# Reading an antibody interface on acylphosphatase

The target is a bacterial acylphosphatase, and the binder is an antibody Fv, each chain numbered sequentially.

Target sequence: MKHINIRITGKVQGVSFRATTKAIADQMSVRGIVRNEKDGTLYLEAEGDEASLEVFEEWCHEGPDRAKIETVEVTPGEMKNYRNFEIIKR

Starting design, heavy and light chains: VH: QVQLQQSGAELARPGASVKLSCKASGYNITNYYTNWVKQRTGQGLEWIGEIVILIDLIYYNEKFKGKATLTADKSSSTAYMQLSSLTSEDSAVYFCTRENVFESSPSQSFDYWGQGTLVTVSA VL: QAVVTQESALTTSPGETVTLTCRSSTGAVTTSDYANWVQEKPDHLFTGLIGGTSYRYPGVPARFSGSLIGDKAALTITGAQTEDEAIYFCALAYIDEVVFGGGTKLTVL

The predicted pose of the binder on its target:
């Protein structure tokens, strides 16, 4: 079980990214959070086994159809032991 | 059941600091924003800022940056707001109120409020 | 910073329907603005009524309802009662801030 922090830049808000991310995470047993940032970026935390996190990260580079992804920055972080993958309101 | 219990009234001199507390019971403070709101006599509400422990977030109203400092302690289920460099403009009643973090949770935003803490800044 | 505008005062009578509105300076209010309605009674007794535009909190009388009407959030009191005389605040939640309206003083005569 590992924890990664992900920041995604580009046209990533208002394109169903958060909702789609939750669906993908739930299918993959990835736990964590996703939220919009005021600077227009998307911030995620993801926890899971290494294999699941690799696939999750690959999806973050693709995103939903309406997204236009410029960068995906991944950094390691400390486990918070999220029980679910949740969309942060607002 | 859900209750936010605030600390007692503060009387302070200009230039001092005060630290207000807001103890949450009946819910897990870690999974909620705790919002702080200012009300001067006969005036509306000013949002000061919010803190949530779960995702290590603190947001401030720009007008209160440098004035207010928000902290929280999971073990005591208590949120705190420190007001620094007090002036007469800081004399008001201060409230804490909760806000749900997760979109999947039932709406629980500003449903419960603390009783308010009066801060009086005088010579 | 956004400005949230409410009627400063409204007067109604027992049994009448009254609608309070909440306007944003940044554009039309949508469900993504998470409009909230809060009641203030003397002395500084704040109670949440409505969250997420239309969700009525447990224990709030059914005569209170929230909606979007045109470009505004709205609080409707269907069959106002004398105990509904209070100040009503709306709040809109943006990504990194919450903005309260100026409050509407409702008088019930």
């Amino acid at each position: 079980m590992k924890h990664i922090n992900i920041r995604i830049t580009g046209k990533v808000q208002g394109v169903s990214f958060r909702a789609t991310t939750k669906a993908i995470a739930d299918q993959m047993s990835v736990r964590g959070i996703v939220r919009n940032e005021k600077d227009g970026t998307l911030y995620l935390e993801a926890e899971g086994d290494e294999a699941s996190l690799e696939v999750f990260e690959e999806w973050c580079h693709e995103g939903p159809d309406r997204a236009k992804i410029e960068t995906v920055e991944v950094t390691p972080g400390e486990m918070k032991n999220y029980r679910n993958f949740e969309i942060i309101k607002r | 059941q859900v209750q936010l219990q605030q600390s007692g009234a503060e009387l302070a001199r200009p230039g001092a600091s005060v630290k207000l507390s807001c103890k949450a019971s009946g819910y897990n403070i870690t999974n909620y924003y705790t919002n702080w709101v200012k009300q001067r006599t006969g005036q509306g509400l000013e949002w000061i800022g919010e803190i949530v422990i779960l995702i290590d977030l603190i947001y401030y109203n720009e007008k209160f940056k440098g004035k207010a400092t928000l902290t929280a302690d999971k073990s005591s289920s208590t949120a705190y707001m420190q007001l620094s460099s007090l002036t007469s403009e800081d004399s008001a009643v201060y409230f804490c109120t909760r806000e749900n973090v997760f979109e999947s949770s039932p709406s629980q935003s500003f449903d419960y409020w603390g009783q308010g803490t009066l801060v009086t800044v005088s010579a | 910073q956004a400005v949230v505008t409410q009627e400063s005062a409204l007067t109604t009578s027992p049994g009448e329907t009254v609608t309070l509105t909440c306007r944003s300076s940044t554009g039309a209010v949508t469900t993504s603005d998470y409009a909230n309605w809060v009641q203030e009674k003397p002395d500084h007794l704040f109670t949440g009524l409505i969250g997420g535009t239309s969700y009525r909190y447990p224990g709030v009388p059914a005569r209170f309802s929230g909606s979007l009407i045109g470009d505004k959030a709205a609080l409707t009191i269907t069959g106002a009662q004398t105990e509904d005389e209070a100040i009503y605040f709306c709040a809109l939640a943006y990504i990194d801030e919450v903005v309260f309206g100026g409050g509407t003083k409702l008088t019930v005569l």

Both the structures and the outcomes below are computed by a prediction model; none has been tested by experiment.

## 1. Heavy-chain V101F, light-chain Y94E/I95E

What happens if a heavy-chain CDR-H3 valine becomes a larger aromatic while two neighbors in light-chain CDR-L3 become acids?

Result: the mutant is far less likely to bind, by the model, so the starting design remains the running best. V101 packs against the target's I88 and pairs backbone to backbone with K89. Light-chain Y94 and I95 each make a backbone H-bond to R90, and I95 also packs on N36, E37 and K38. The mutant has no reliable predicted pose, so its contacts can't be read. Bulk at 101 may be part of the problem, but three swaps came together.

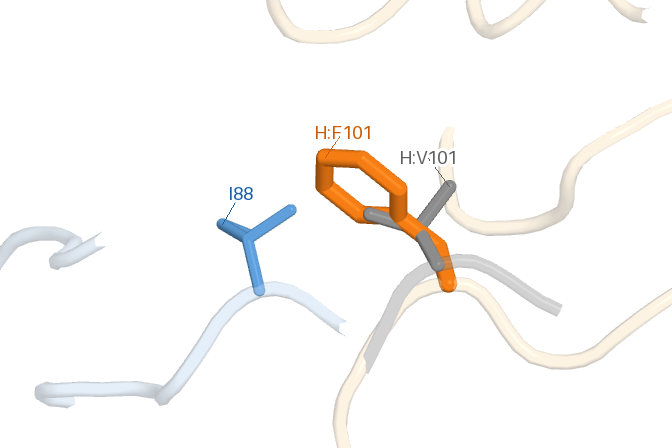
Heavy-chain V101F beside the target's I88, with the old side chain gray, the new one orange and the target blue. Each close-up shows one of several predicted models, with close polar atoms joined by dashes; some don't hold up in repeat predictions, and the text doesn't count them.

## 2. Heavy-chain E99N/F102I, light-chain D96H

Can the interface do without two acids, E99 in CDR-H3 and D96 in CDR-L3, while F102 in CDR-H3 becomes a smaller isoleucine?

Result: this mutant ranks far lower, and the running best stands. E99 forms a salt bridge with the target's R90, D96 forms one with K38, and F102 packs on E86 and I88. The model offers no trustworthy pose for the mutant. Losing negative charge opposite R90 probably hurts, though the trial can't separate the three swaps.

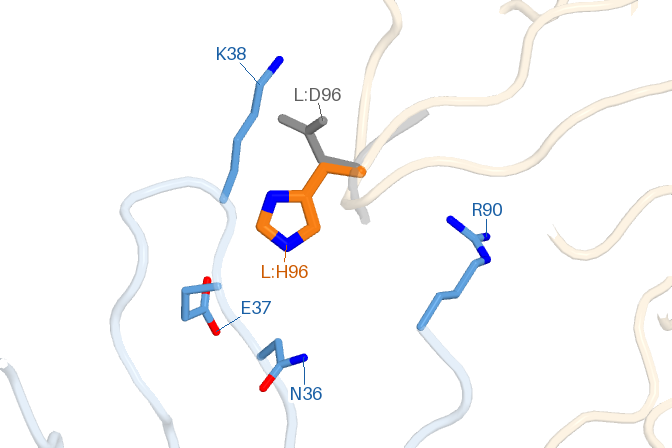
Light-chain D96H laid onto the earlier design's pose, with the target's N36, E37, K38 and R90.

## 3. Heavy-chain V101L, light-chain V98A

What does a slightly longer greasy side chain do at heavy-chain 101, with light-chain V98 in CDR-L3 trimmed to alanine?

Result: the pair is predicted to be about neutral, and the running best is unchanged. L101 keeps both the packing on I88 and the backbone pairing with K89, plausibly because leucine is as nonpolar as valine. V98 makes only slight contact with R90, and A98 makes none that lasts. A backbone H-bond to R90 moves from light-chain I95 to E97.

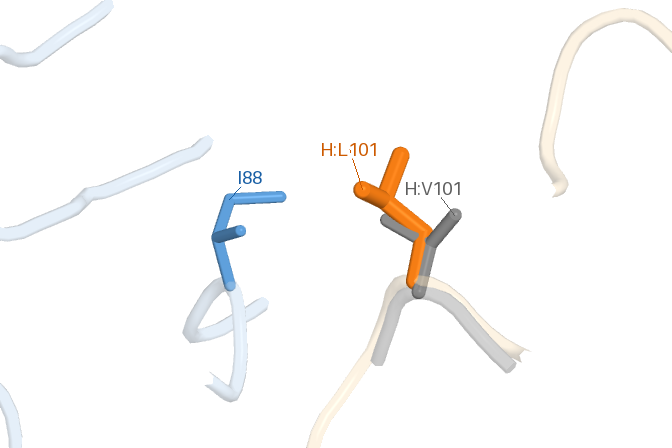
Heavy-chain V101L beside the target's I88.

## 4. Heavy-chain V101L, light-chain E97Y

The same leucine now comes with a different partner: E97, in CDR-L3, becomes tyrosine. Does the partner matter?

Result: the mutant is predicted to strengthen binding and becomes the running best. L101 again keeps its contacts with I88 and K89. Residue 97 lies at the fringe of R90 both before and after, so the listed contacts don't explain the gain. Nor does the trial show which swap, or whether the combination, is responsible.

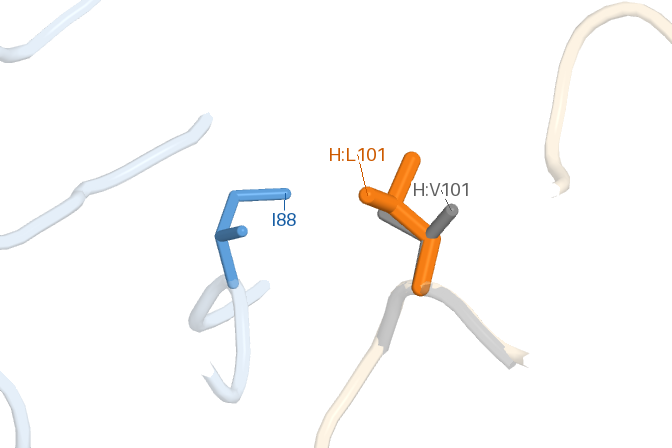
Heavy-chain V101L, in the mutant that also carries light-chain E97Y, beside the target's I88.

## 5. Heavy-chain Y33N/F102G/S104N

How much do the heavy-chain side chains at 33 (CDR-H1), 102 and 104 (both CDR-H3) contribute?

Result: the triple mutant is expected to be a far weaker binder, and the running best holds. Y33 packs on R90, F102 on E86 and I88, and S104 hydrogen-bonds to E86. No dependable pose is predicted afterwards. Glycine has no side chain to replace the phenylalanine's packing, a likely contributor, but the loss can't be assigned to one swap.

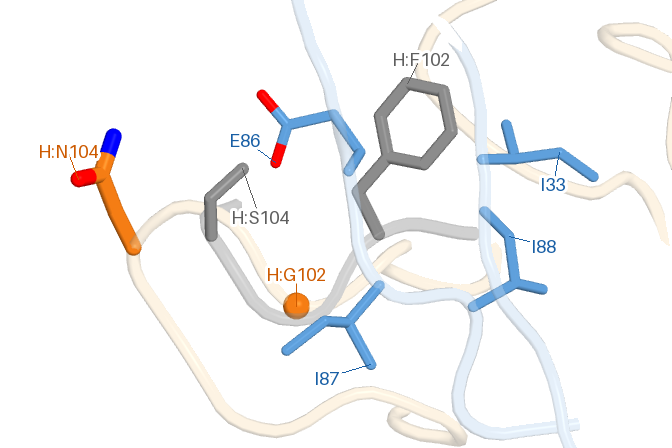
Heavy-chain F102G and S104N near the target's I33, E86, I87 and I88.

## 6. Heavy-chain L101P

Leucine and proline are both nonpolar. Are they interchangeable at 101?

Result: this single swap is predicted to be strongly deleterious, and the running best stays. L101 packs on I88 and pairs with K89 through its backbone; the mutant has no confidently predicted pose. Proline restricts the backbone, which probably disturbs that pairing. Here the loss does belong to one swap.

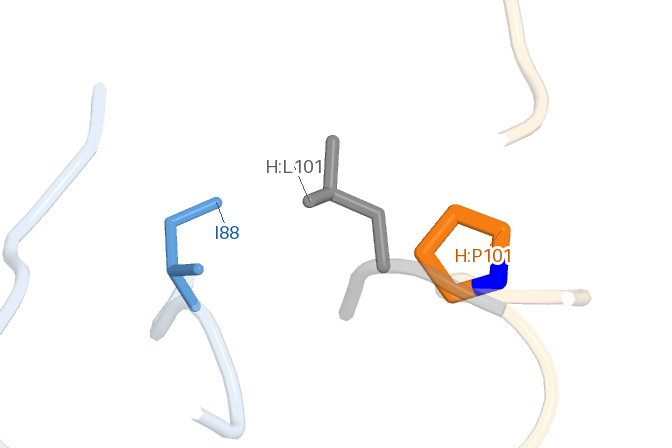
Heavy-chain L101P laid onto the earlier design's pose, beside the target's I88.

## 7. Heavy-chain N100A/E103I

What if two polar CDR-H3 side chains, N100 and E103, become nonpolar?

Result: the mutant is predicted to weaken binding, so the running best is kept. N100 loses its H-bond to K89 and nearly all its packing there. I103 keeps the backbone pairing with I87 and the packing on I87 and K89, but not E103's salt bridge with R18. That lost charge pairing is a reasonable suspect, though the two swaps aren't separated.

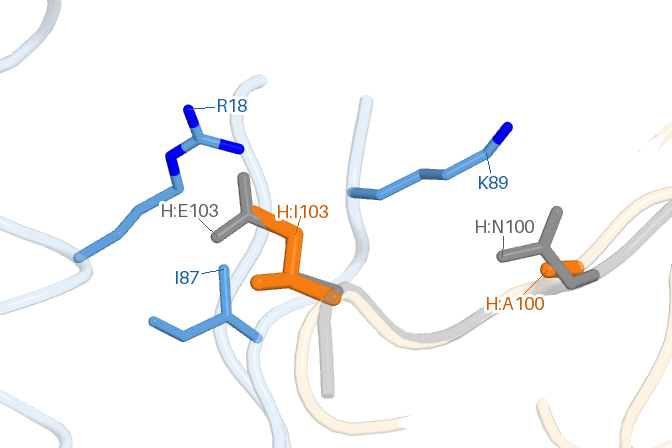
Heavy-chain N100A and E103I near the target's R18, I87 and K89.

## 8. Heavy-chain L101I, light-chain D96Y

Can a branched isoleucine serve at heavy-chain 101 while light-chain D96 gives up its charge for an aromatic ring?

Result: the model ranks the mutant about level with the running best, which is retained. I101 preserves the contacts with I88 and K89. Y96 loses the salt bridge with K38 but still packs on it, which may offset the missing charge. Elsewhere, heavy-chain Y33 stops packing on R90, and N100 trades its side-chain contacts with K89 for a backbone H-bond.

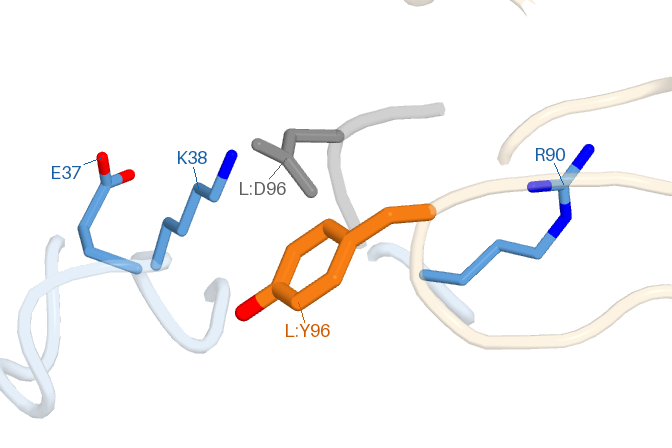
Light-chain D96Y near the target's E37, K38 and R90.

## 9. Heavy-chain L54G/L101F

What follows when L54 in CDR-H2 loses its side chain and L101 gains an aromatic one?

Result: binding is far less likely, by the model, and the running best survives. L54 packs on Y82 and makes a backbone H-bond to K80, while L101 packs on I88 and pairs with K89. The mutant's pose is too uncertain to interpret. Removing the greasy contact with Y82 may contribute, but so may the bulk at 101.

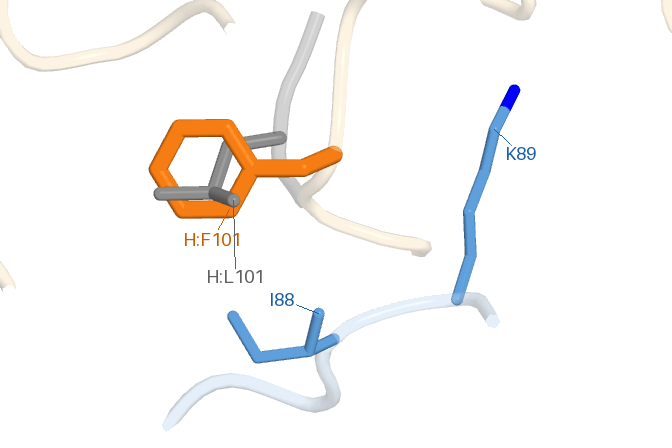
Heavy-chain L101F near the target's I88 and K89.

## 10. Heavy-chain E99D/N100A, light-chain I95Y

Does a shorter acid suffice at heavy-chain 99, with alanine at 100 and a tyrosine at light-chain 95?

Result: the mutant ranks higher and becomes the running best. D99 keeps salt bridges with K89 and R90, and A100 makes a backbone H-bond to K89. Y95 hydrogen-bonds to R35 and to the backbone of N36 and K38, and packs on R35, E37, K38 and R90. Tyrosine can both stack and hydrogen-bond, so it plausibly leads the gain, but that remains unproven among three swaps.

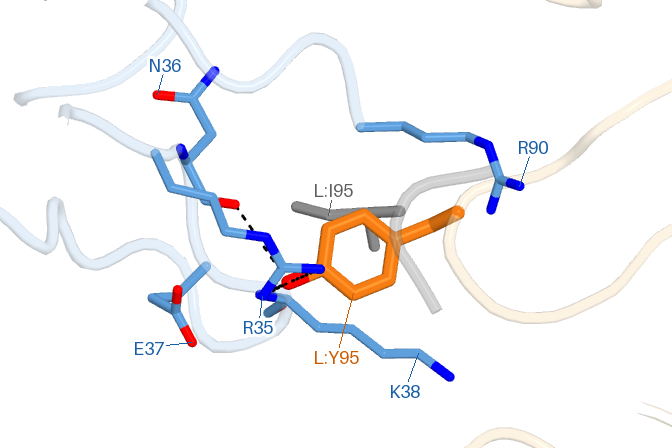
Light-chain I95Y near the target's R35, N36, E37, K38 and R90.

## 11. Heavy-chain L101Q, light-chain Y95K/D96R

How does this surface receive two positive side chains in CDR-L3, alongside a polar one at heavy-chain 101?

Result: the mutant is expected to be a much weaker binder, leaving the running best in place. Y95's broad contacts and D96's salt bridge with K38 are both at stake, and no reliable pose replaces them. K95 and R96 would sit near the target's R35, K38 and R90, so repulsion between like charges is a likely factor, with L101Q a possible second.

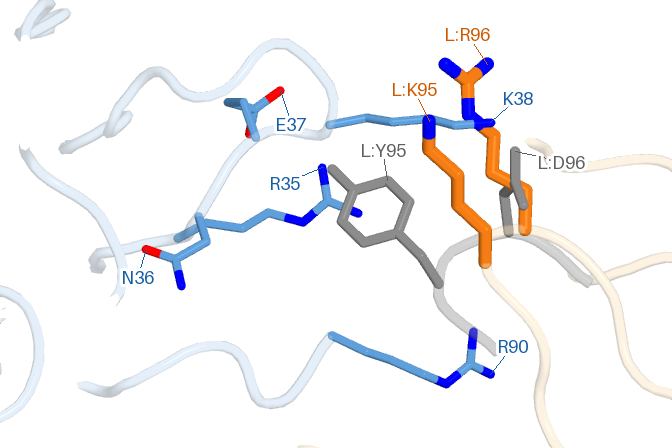
Light-chain Y95K and D96R laid onto the earlier design's pose, near the target's R35, N36, E37, K38 and R90.

## 12. Light-chain A93E

A93, in CDR-L3, packs on R90. What would an acid do there?

Result: the swap is predicted to be beneficial, and the mutant is the new running best. E93 still packs on R90 and adds salt bridges with K89 and R90. Opposite charges offer a simple explanation, and this gain belongs to a single swap. Heavy-chain E103 also regains its salt bridge with R18.

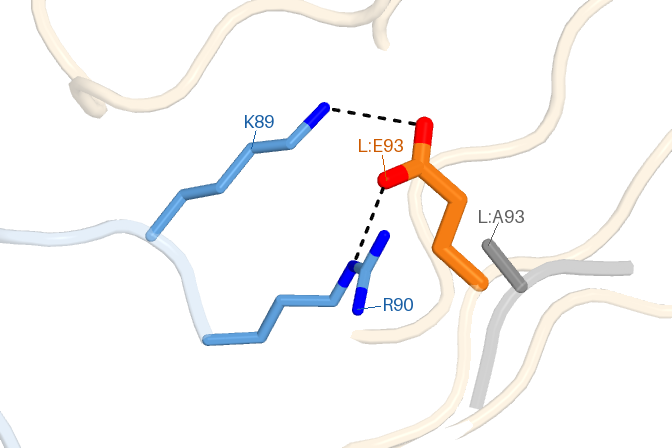
Light-chain A93E near the target's K89 and R90.

## 13. Light-chain Y55N/Y57I

Can residues that don't touch the target matter? Y55 and Y57 sit in CDR-L2, away from it.

Result: the mutant is predicted to strengthen binding and takes over as the running best. Neither new side chain reaches the target. The only listed change is heavy-chain I55 packing on R35, which is too little to explain the improvement.

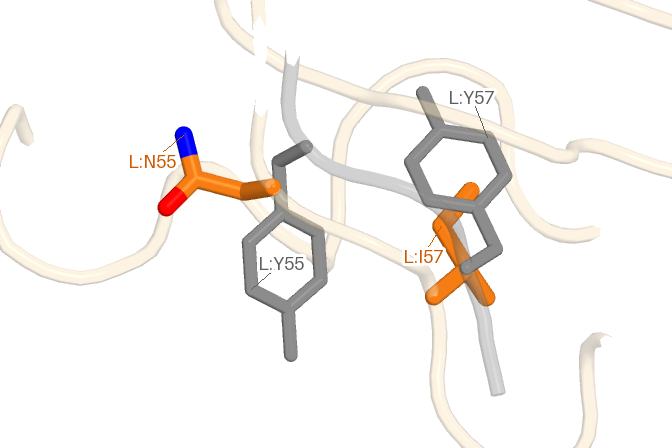
Light-chain Y55N and Y57I, with no target residue close enough to be drawn.

## 14. Heavy-chain D99G, light-chain V98T

What is the acid at heavy-chain 99 worth, when V98 in CDR-L3 also becomes threonine?

Result: this mutant ranks lower, and the running best remains. G99 loses the salt bridges with K89 and R90, the probable main cost, although V98T came with it. Heavy-chain Y33 gains an H-bond to R90, but A100's backbone H-bond to K89 and E103's salt bridge with R18 disappear.

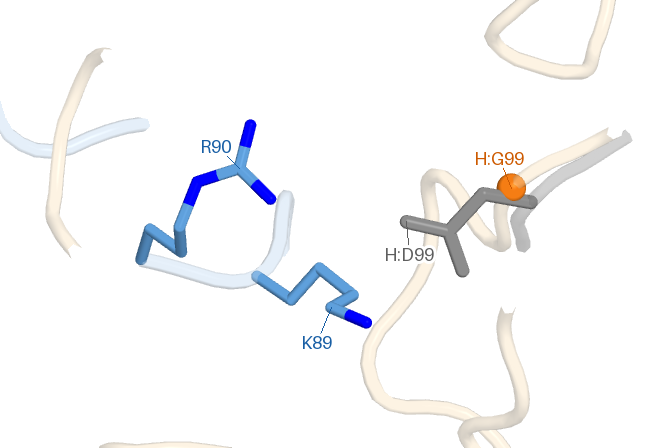
Heavy-chain D99G near the target's K89 and R90.

## 15. Heavy-chain F102M, light-chain Y95N

Can flexible methionine stand in for F102, and small, polar asparagine for Y95?

Result: the model predicts far weaker binding, and the running best is unchanged. M102 still packs on E86 and I88. N95 only grazes R90, losing Y95's contacts with R35, N36, E37 and K38. The contacts therefore point to position 95, without clearing M102.

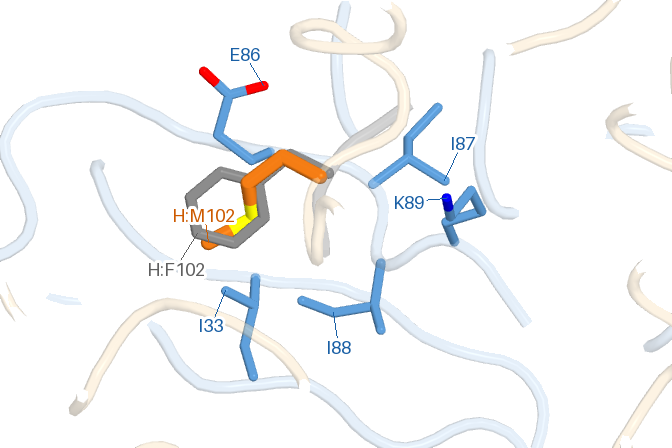
Heavy-chain F102M near the target's I33, E86, I87, I88 and K89.

## What this target wants from a binder

The overall best is the mutant from trial 13, predicted to be a far stronger binder than the starting design.

Final design, heavy and light chains: VH: QVQLQQSGAELARPGASVKLSCKASGYNITNYYTNWVKQRTGQGLEWIGEIVILIDLIYYNEKFKGKATLTADKSSSTAYMQLSSLTSEDSAVYFCTRDALFESSPSQSFDYWGQGTLVTVSA VL: QAVVTQESALTTSPGETVTLTCRSSTGAVTTSDYANWVQEKPDHLFTGLIGGTSNRIPGVPARFSGSLIGDKAALTITGAQTEDEAIYFCALEYYDYVVFGGGTKLTVL

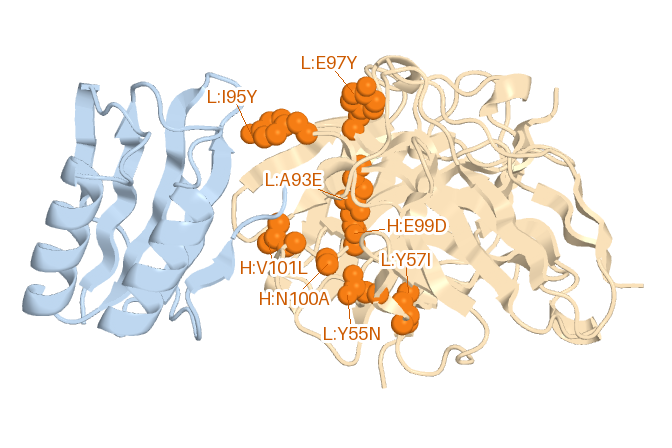
The whole final complex, with the target pale blue, the binder pale orange and the side chains that differ from the start as orange spheres.

The target presents a positively charged patch, and the predictions favor meeting it with acids: D or E at heavy-chain 99, E at heavy-chain 103 and E at light-chain 93. Only the last is supported by a swap tested alone. At light-chain 96, aspartate pairs with K38, though tyrosine ranks about level in a paired trial; avoid adding positive charge here.

Heavy-chain 101 suits V, L or I against I88. Proline is clearly disfavored, while F and Q appear only in failing combinations. Keeping F102 and L54 as nonpolar packing residues looks prudent, though neither was tested alone. Heavy-chain 100 accepts alanine in a winning combination.

Light-chain 95 favors tyrosine, which reaches several target residues at once; E, K and N there all accompany large predicted losses. Finally, the gains in trials 4 and 13 are a reminder that contacts alone don't explain every prediction.